The target was a C2 domain-containing protein from Dovyalis caffra.

Target sequence: MECRPLEITVTSAKDLKDVDVFGKMDVYCIVSIKGDPYKSKQKQQTHVHKDSGPNPLWNFPMKFTIDEAAAQQHRLKIKFKLRAKRMMGDKDVGVVVVPVKELLDAKDRKGLLSYAVKTPAGKMKGTLNFSFNFGEIFNAPTPAKTLDKCGQDMVEPKGGISMVAKPSAYLNKVVKIRHSPKDDWKDRIFD

Starting minibinder sequence: SDDFDEYLSLLDQSFDIKARLQAETGGAGPDDINRWTEDPDYQKVNDKINAVYEKIIKEREAAQ

Structure prediction before any mutation:
Amino acid sequence: MECRPLEITVTSAKDLKDVDVFGKMDVYCIVSIKGDPYKSKQKQQTHVHKDSGPNPLWNFPMKFTIDEAAAQQHRLKIKFKLRAKRMMGDKDVGVVVVPVKELLDAKDRKGLLSYAVKTPAGKMKGTLNFSFNFGEIFNAPTPAKTLDKCGQDMVEPKGGISMVAKPSAYLNKVVKIRHSPKDDWKDRIFD
Amino acid sequence: SDDFDEYLSLLDQSFDIKARLQAETGGAGPDDINRWTEDPDYQKVNDKINAVYEKIIKEREAAQ
């Protein structure tokens, strides 16, 4: 089955709804892929920008793997959820939902985008800035038709279950994490 | 010559720094992620990212 790497960088937001009465908001962003035919959700979050108020800045890159067929069939969406960090319980600030197909159709399959943020009350307040960059399609083995992980565990070509290292193809692009920060994606895997 | 290419390159460097920090701490939970922002190498790359991003945004606004 065909899969595609997707890098999302949550860059910043501007003019968000202020949900704190006193002091400045501490804001973070949760990014998730919705509509994945496999049951495991891909979800990651940024650090908290303390005292950002309505204008947080993170520059936080994230890597996902998507099912190409699901993306092409308009089944995948990226959800960005902005939250204010609080001692007594975090509060929703707003949400952005982006169809993956729109990003795939962009020239060169990469870019910098700004989207209006929808508050829990349904009003539009503020903008979210993010970048995206797709990688090349690769084939993940499909040992069964059950909806299992394309985006997390790169199942082996054979052997039946899993030679998945934890997201192998993902880790191959970030093998740099497992081996040496200096030599990064250096091709130690590709050698 | 492209500010966008530099932006992407700096994001890769930022990712590599985070990968190194994750390996050193053994975790990537919310508390770990929040502590990474205090690392000097992380901050230095982040400053460069901010500078290039501002440049890109100004260029796009001037083109409109």
């Amino acid at each position: 089955m065909e899969c595609r790497p997707l890098e999302i960088t949550v860059t910043s937001a501007k003019d968000l709804k202020d949900v704190d009465v006193f002091g400045k908001m501490d804001v973070y962003c949760i990014v998730s892929i919705k509509g994945d035919p496999y049951k495991s959700k891909q979800k990651q979050q940024t650090h908290v920008h303390k005292d950002s108020g309505p204008n947080p800045l993170w520059n936080f890159p994230m890597k996902f793997t998507i099912d190409e067929a699901a993306a092409q069939q308009h089944r995948l969406k990226i959800k960005f959820k902005l939250r204010a960090k609080r001692m007594m319980g975090d509060k929703d600030v707003g949400v952005v939902v982006v169809p993956v197909k729109e990003l795939l159709d962009a020239k060169d399959r990469k870019g910098l985008l700004s989207y209006a943020v929808k508050t829990p009350a349904g009003k539009m307040k503020g903008t979210l800035n993010f970048s995206f960059n797709f990688g090349e399609i690769f084939n993940a083995p499909t040992p069964a038709k059950t909806l299992d992980k394309c985006g997390q565990d790169m199942v082996e070509p054979k052997g039946g279950i899993s030679m998945v290292a934890k997201p192998s193809a993902y880790l191959n692009k970030v093998v740099k994490i497992r081996h040496s920060p200096k030599d990064d994606w250096k091709d130690r895997i590709f050698d | 010559s492209d500010d966008f290419d530099e932006y992407l390159s700096l994001l890769d460097q930022s990712f590599d720094i985070k990968a190194r920090l994750q390996a050193e701490t053994g975790g990537a939970g919310p508390d770990d992620i929040n502590r990474w922002t205090e690392d000097p190498d992380y901050q230095k790359v982040n400053d460069k990212i901010n500078a290039v991003y501002e440049k890109i945004i100004k260029e796009r606004e001037a083109a409109q």

Every structure and binding effect described here was predicted by computation, not measured.

The first mutant, p.Ser1Asp, left predicted binding essentially unchanged. At the binder's N terminus, serine had no stable partner, and aspartate only grazed target Tyr170. The binder shifted, gaining some contacts and losing others with no net benefit, so the starting sequence remained the working design.

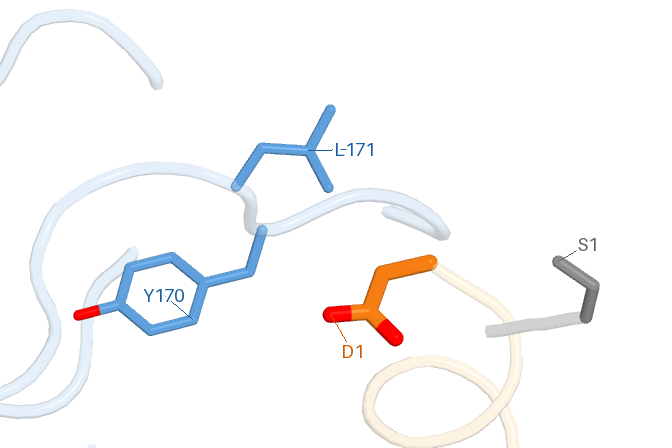
The p.Ser1Asp site with target Tyr170 and Leu171; close-ups show the old side chain in gray, the new one in orange and target residues in blue. Only one of the repeated predictions is pictured each time, with dashes for its possible hydrogen bonds; the text counts only contacts that most of the models share.

With p.Phe4Gln, predicted binding was greatly reduced. In helix 1 of the binder, Phe4 had rested against target Lys110, Gly111 and Leu112, whereas the mutant could not be placed on the target with confidence. A polar amide was probably a poor replacement for a broad ring that could cover backbone and aliphatic carbons.

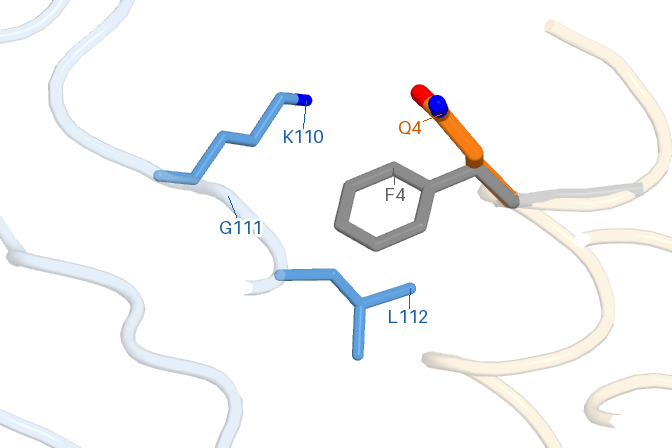
The p.Phe4Gln mutant laid onto the earlier pose, beside target Lys110, Gly111 and Leu112.

The charge reversal p.Glu38Lys, in helix 2, improved predicted binding and entered the working design. Neither side chain made a lasting contact with the target. As the pose adjusted, binder Trp36 met target His47, while other contacts lapsed, including the hydrogen bond from binder Asn34 to the backbone of target Val48. These exchanges did not clearly explain the gain.

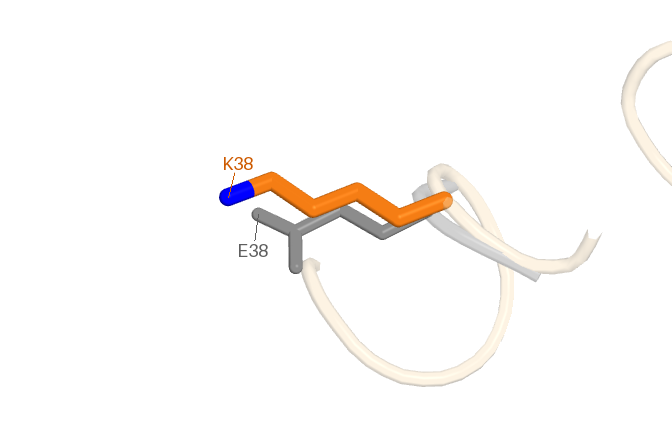
The p.Glu38Lys site, with no target residue near enough to be drawn.

Predicted binding was reduced by p.Phe15Met, in helix 1. Phenylalanine had lain against target Pro61 and Lys63; methionine kept both and, in a shifted pose, also reached target Glu7 and Met62. Touching more residues was therefore not enough, perhaps because a flexible chain costs more to hold still than a rigid ring. Phe15 stayed.

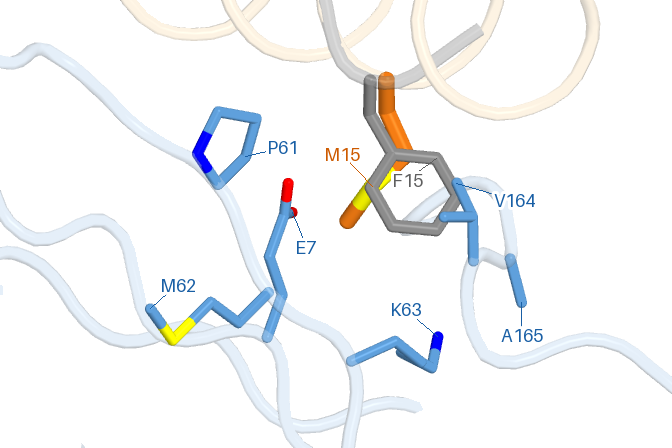
The p.Phe15Met site among target Glu7, Pro61, Met62 and Lys63.

The mutant p.Lys18Ser, also in helix 1, showed reduced predicted binding. Lysine had leaned on target Phe60, whereas serine instead hydrogen-bonded to the backbone of target Gly159. Binder Ile33 picked up target Phe60, but binder Trp36 lost both that ring and target His47. Serine may have been too short to help cover this aromatic patch.

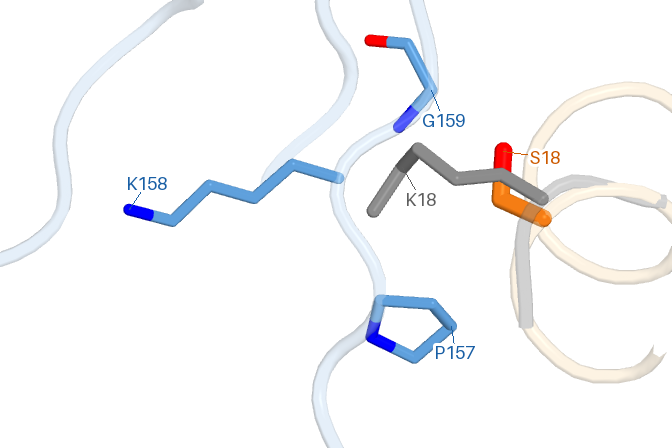
The p.Lys18Ser site with target Pro157, Lys158 and Gly159.

In helix 3, p.Tyr53Met reduced predicted binding sharply. The tyrosine had covered target Thr11 and Leu112, and without it no reliable pose emerged. Methionine's contacts could not be read, but the result suggested that this site needed the breadth of the ring, or its hydroxyl, beyond simple hydrophobicity.

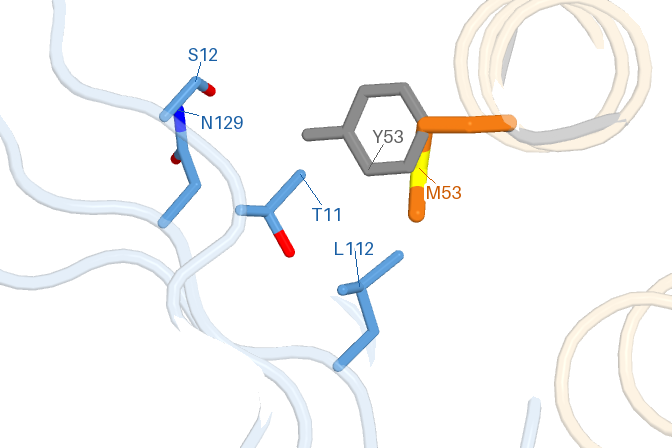
The p.Tyr53Met mutant laid onto the earlier pose, near target Thr11, Ser12, Leu112 and Asn129.

The substitution p.Lys18Gln greatly improved predicted binding and joined Lys38 in the working design. Like lysine, glutamine sat against target Phe60, but the binder as a whole adopted a different pose. One reading is that glutamine removed a charge from the interface while keeping the reach that serine lacked. With the whole pose altered, the local contact alone could not establish the cause.

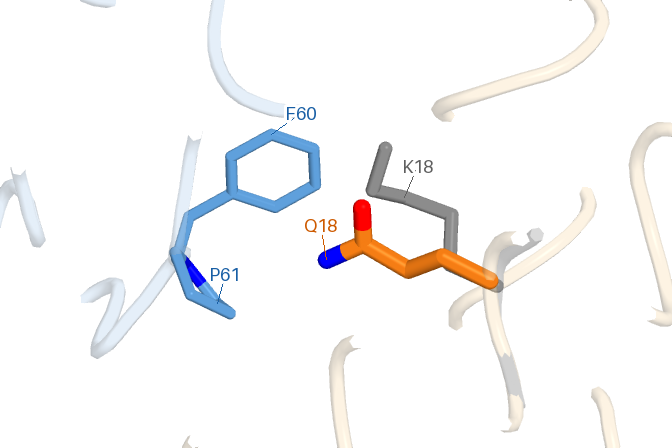
The p.Lys18Gln site beside target Phe60 and Pro61.

Tried on this new background, p.Ser1Asp again left predicted binding about the same. Serine had only brushed target Ala169 and Tyr170, and aspartate found no steady partner. The binder's N terminus seemed to contribute little in either pose, and Ser1 was retained.

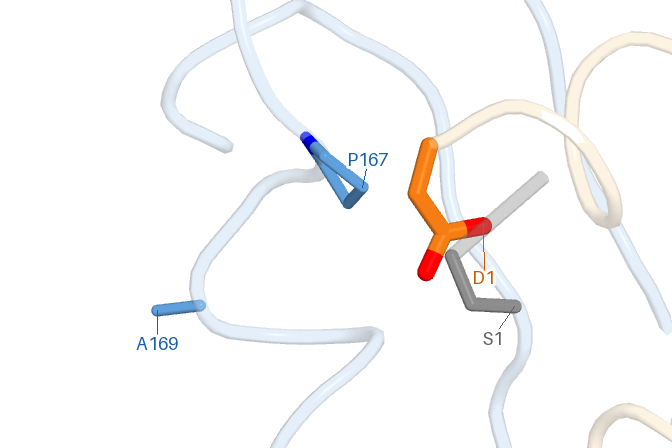
The p.Ser1Asp site with target Pro167 and Ala169.

When p.Phe15Met was repeated, predicted binding was effectively unchanged. Phenylalanine now touched only target Lys63, while methionine added target Glu7 and Pro61, and binder Gln18 gained a hydrogen bond to the Pro61 backbone. The working design kept Phe15, but the comparison showed that the cost of a substitution can depend on the surrounding sequence and pose.

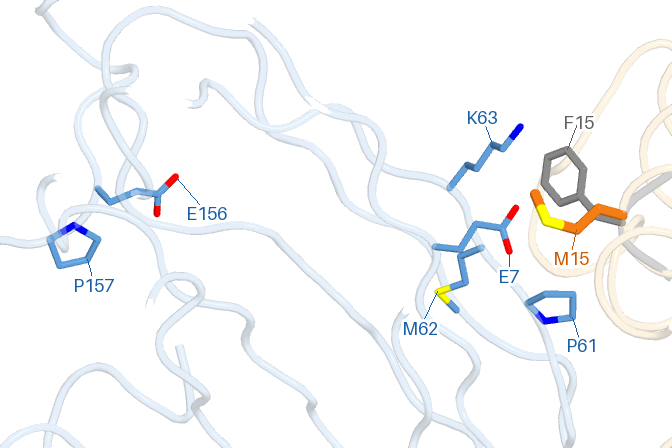
The p.Phe15Met site with target Glu7, Pro61, Met62, Lys63, Glu156 and Pro157.

In helix 2, p.Trp36Tyr reduced predicted binding. Tryptophan had pressed against target Phe60, and tyrosine traded that contact for a hydrogen bond to target His47. Binder Pro30, Ile33 and Asn34 also lost their contacts with target Gln45, Phe60 and His47, respectively. The larger indole probably helped seat this helix in a way the new hydrogen bond could not.

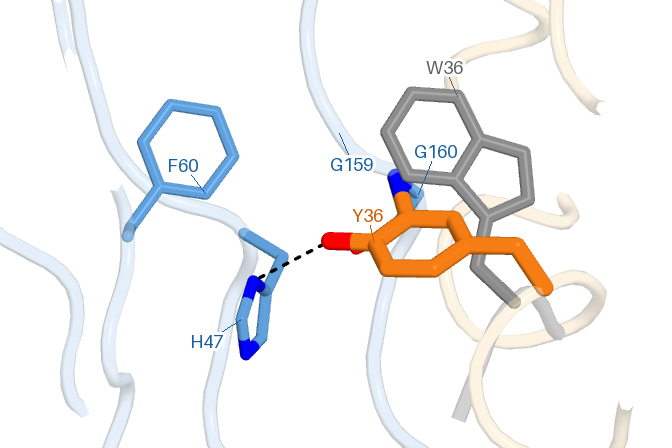
The p.Trp36Tyr site near target His47 and Phe60.

Predicted binding improved with p.Ile49Leu, in helix 3, and the working design took it up. Both isomers lay against target Asn59. In the shifted pose, binder Tyr7 also settled against Asn59 and binder Phe15 reached target Glu7 and Met62, although binder Asn34 left target His47. Moving the side chain's branch away from the backbone may have let the neighbouring residues fit better; leucine also generally suits a helix better than isoleucine.

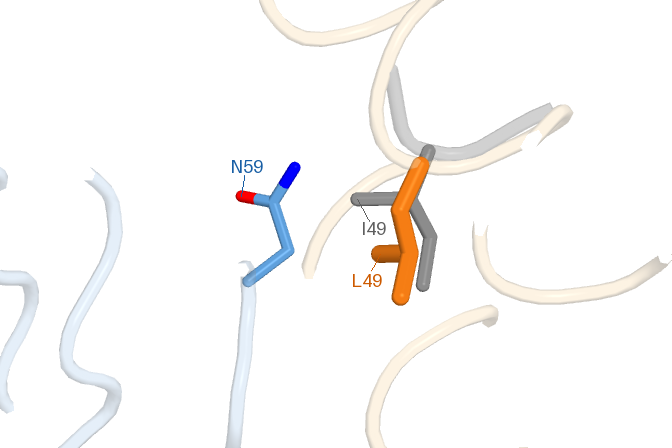
The p.Ile49Leu site next to target Asn59.

Adding a hydroxyl through p.Phe15Tyr strongly reduced predicted binding. Phenylalanine had spanned target Glu7, Pro61, Met62 and Lys63, but tyrosine held only Pro61 and Lys63. Binder Gln18 lost its hydrogen bond to the Pro61 backbone, and binder Tyr42 no longer rested on target His47. The site appeared to accommodate the added polarity or length poorly.

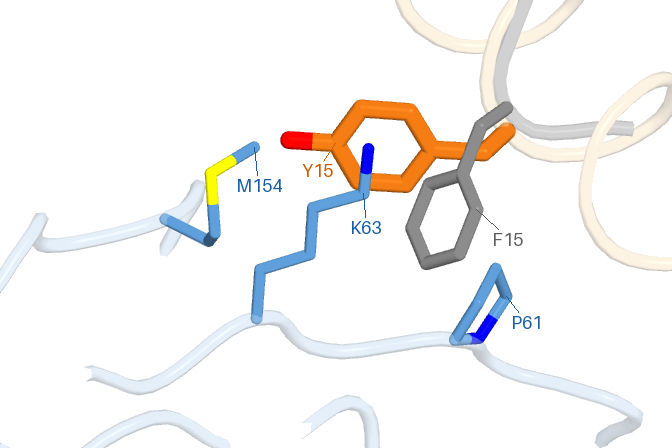
The p.Phe15Tyr site with target Pro61, Lys63 and Met154.

At the same position, p.Phe15Gln caused a large reduction in predicted binding. Glutamine hydrogen-bonded to target Glu7 and kept Pro61 and Lys63, but lost Met62, while binder Tyr7 lost its hydrogen bond to target Thr11. Both polar replacements had now fared much worse than phenylalanine, whereas methionine had cost less or nothing. Position 15 thus seemed to prefer a nonpolar side chain despite its charged neighbours, whose carbon stems also offer packing surface.

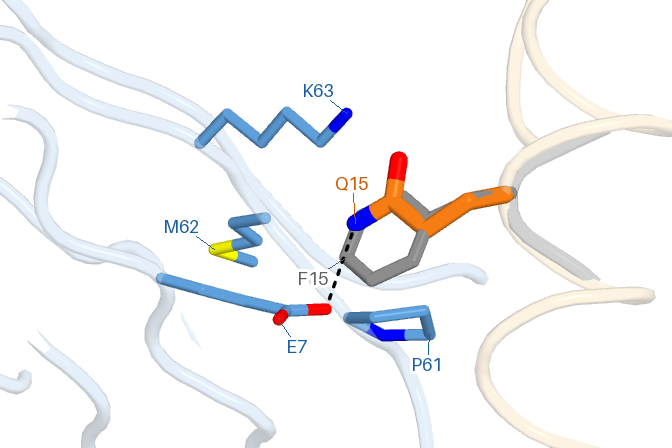
The p.Phe15Gln site among target Glu7, Pro61, Met62 and Lys63.

For p.Ser14Val, in helix 1, predicted binding was greatly reduced. Both residues touched target Pro61, but the binder moved. Its Asp5 gained a salt bridge to target Lys110, while its Gln18 and Tyr42 lost their hydrogen bonds to target Pro61 and His47, and its Tyr7 stopped packing against target Asn59. The bulkier, branched valine may have displaced the helix where space was tight.

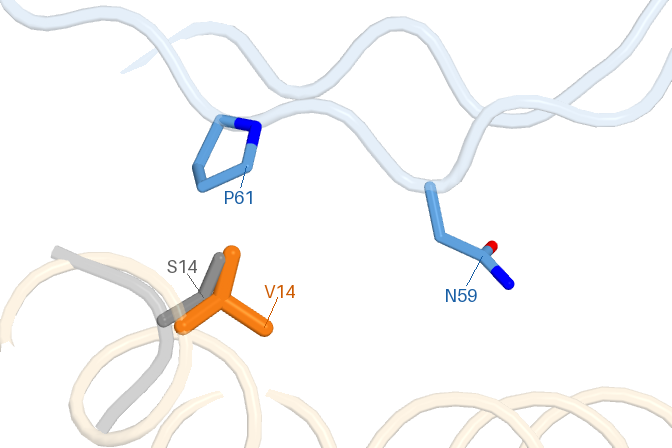
The p.Ser14Val site beside target Asn59 and Pro61.

Removing a methyl group with p.Thr37Ser reduced predicted binding. Serine still met target His47, as threonine had, but binder Trp36 lost its contact with target Phe60. The methyl group may have supported the local fit of helix 2, and Thr37 stayed in the working design.

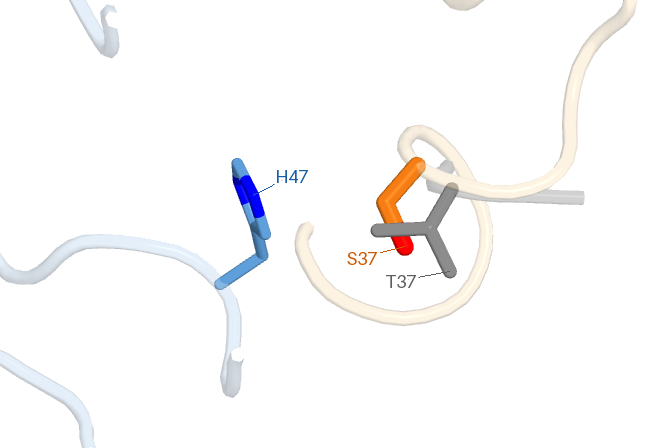
The p.Thr37Ser site next to target His47.

In helix 1, p.Tyr7Leu reduced predicted binding severely. Tyrosine had hydrogen-bonded to target Thr11 and Asn59 while also lying against Asn59. Leucine made no lasting contact, and binder Phe4 slipped off target Gly111. A shorter side chain without a hydroxyl presumably could neither reach nor pair with these polar residues.

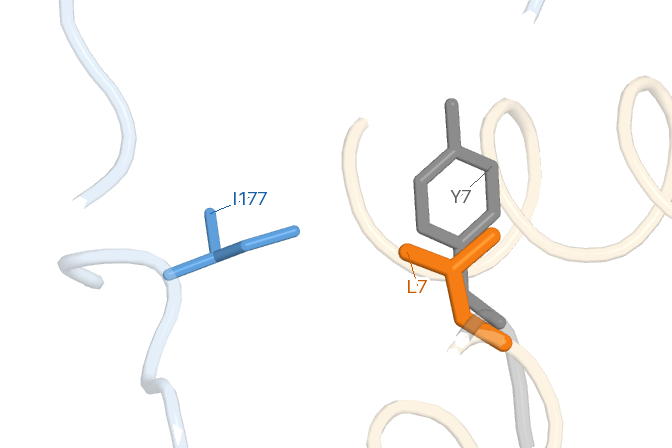
The p.Tyr7Leu site with target Ile177.

The best design overall was p.Lys18Gln/p.Glu38Lys/p.Ile49Leu, with a confidently modelled interface and predicted binding greatly improved over the start.

Final sequence: SDDFDEYLSLLDQSFDIQARLQAETGGAGPDDINRWTKDPDYQKVNDKLNAVYEKIIKEREAAQ

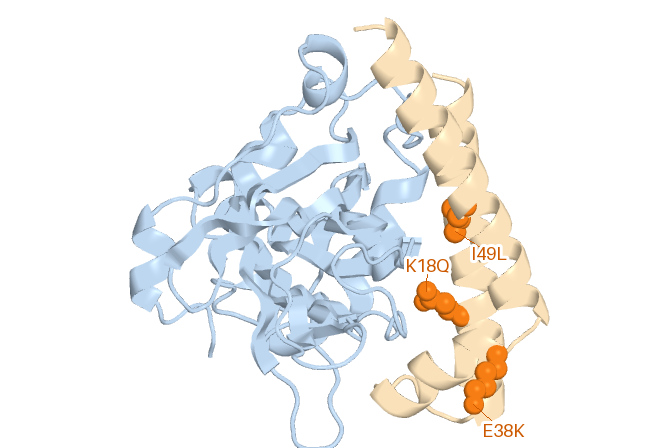
The whole final complex, with the target in pale blue, the binder in pale orange and the side chains of p.Lys18Gln/p.Glu38Lys/p.Ile49Leu as orange spheres.

Taken together, the predictions favored a binder that laid aromatic side chains across the target's strands. Binder Phe4 covered target Lys110 and Gly111, binder Phe15 covered target Glu7 and Pro61 through Lys63, and binder Trp36 met target Phe60. Where the surface offered polar partners, tyrosine combined packing with hydrogen bonding: binder Tyr7 bonded to target Thr11 and Asn59, and binder Tyr53 to target Ser12.

Around these rings, the predictions favored a small serine at binder position 14, a neutral glutamine long enough to reach target Phe60 at 18, threonine at 37 against target His47, and leucine at 49 against target Asn59. Lysine was preferred to glutamate at 38 without a steady contact, and position 1 mattered little. They disfavored replacing or shrinking the interface rings, putting a polar group at 15, adding branched bulk at 14, and shortening 18 or 37, even where the change brought a new hydrogen bond or salt bridge.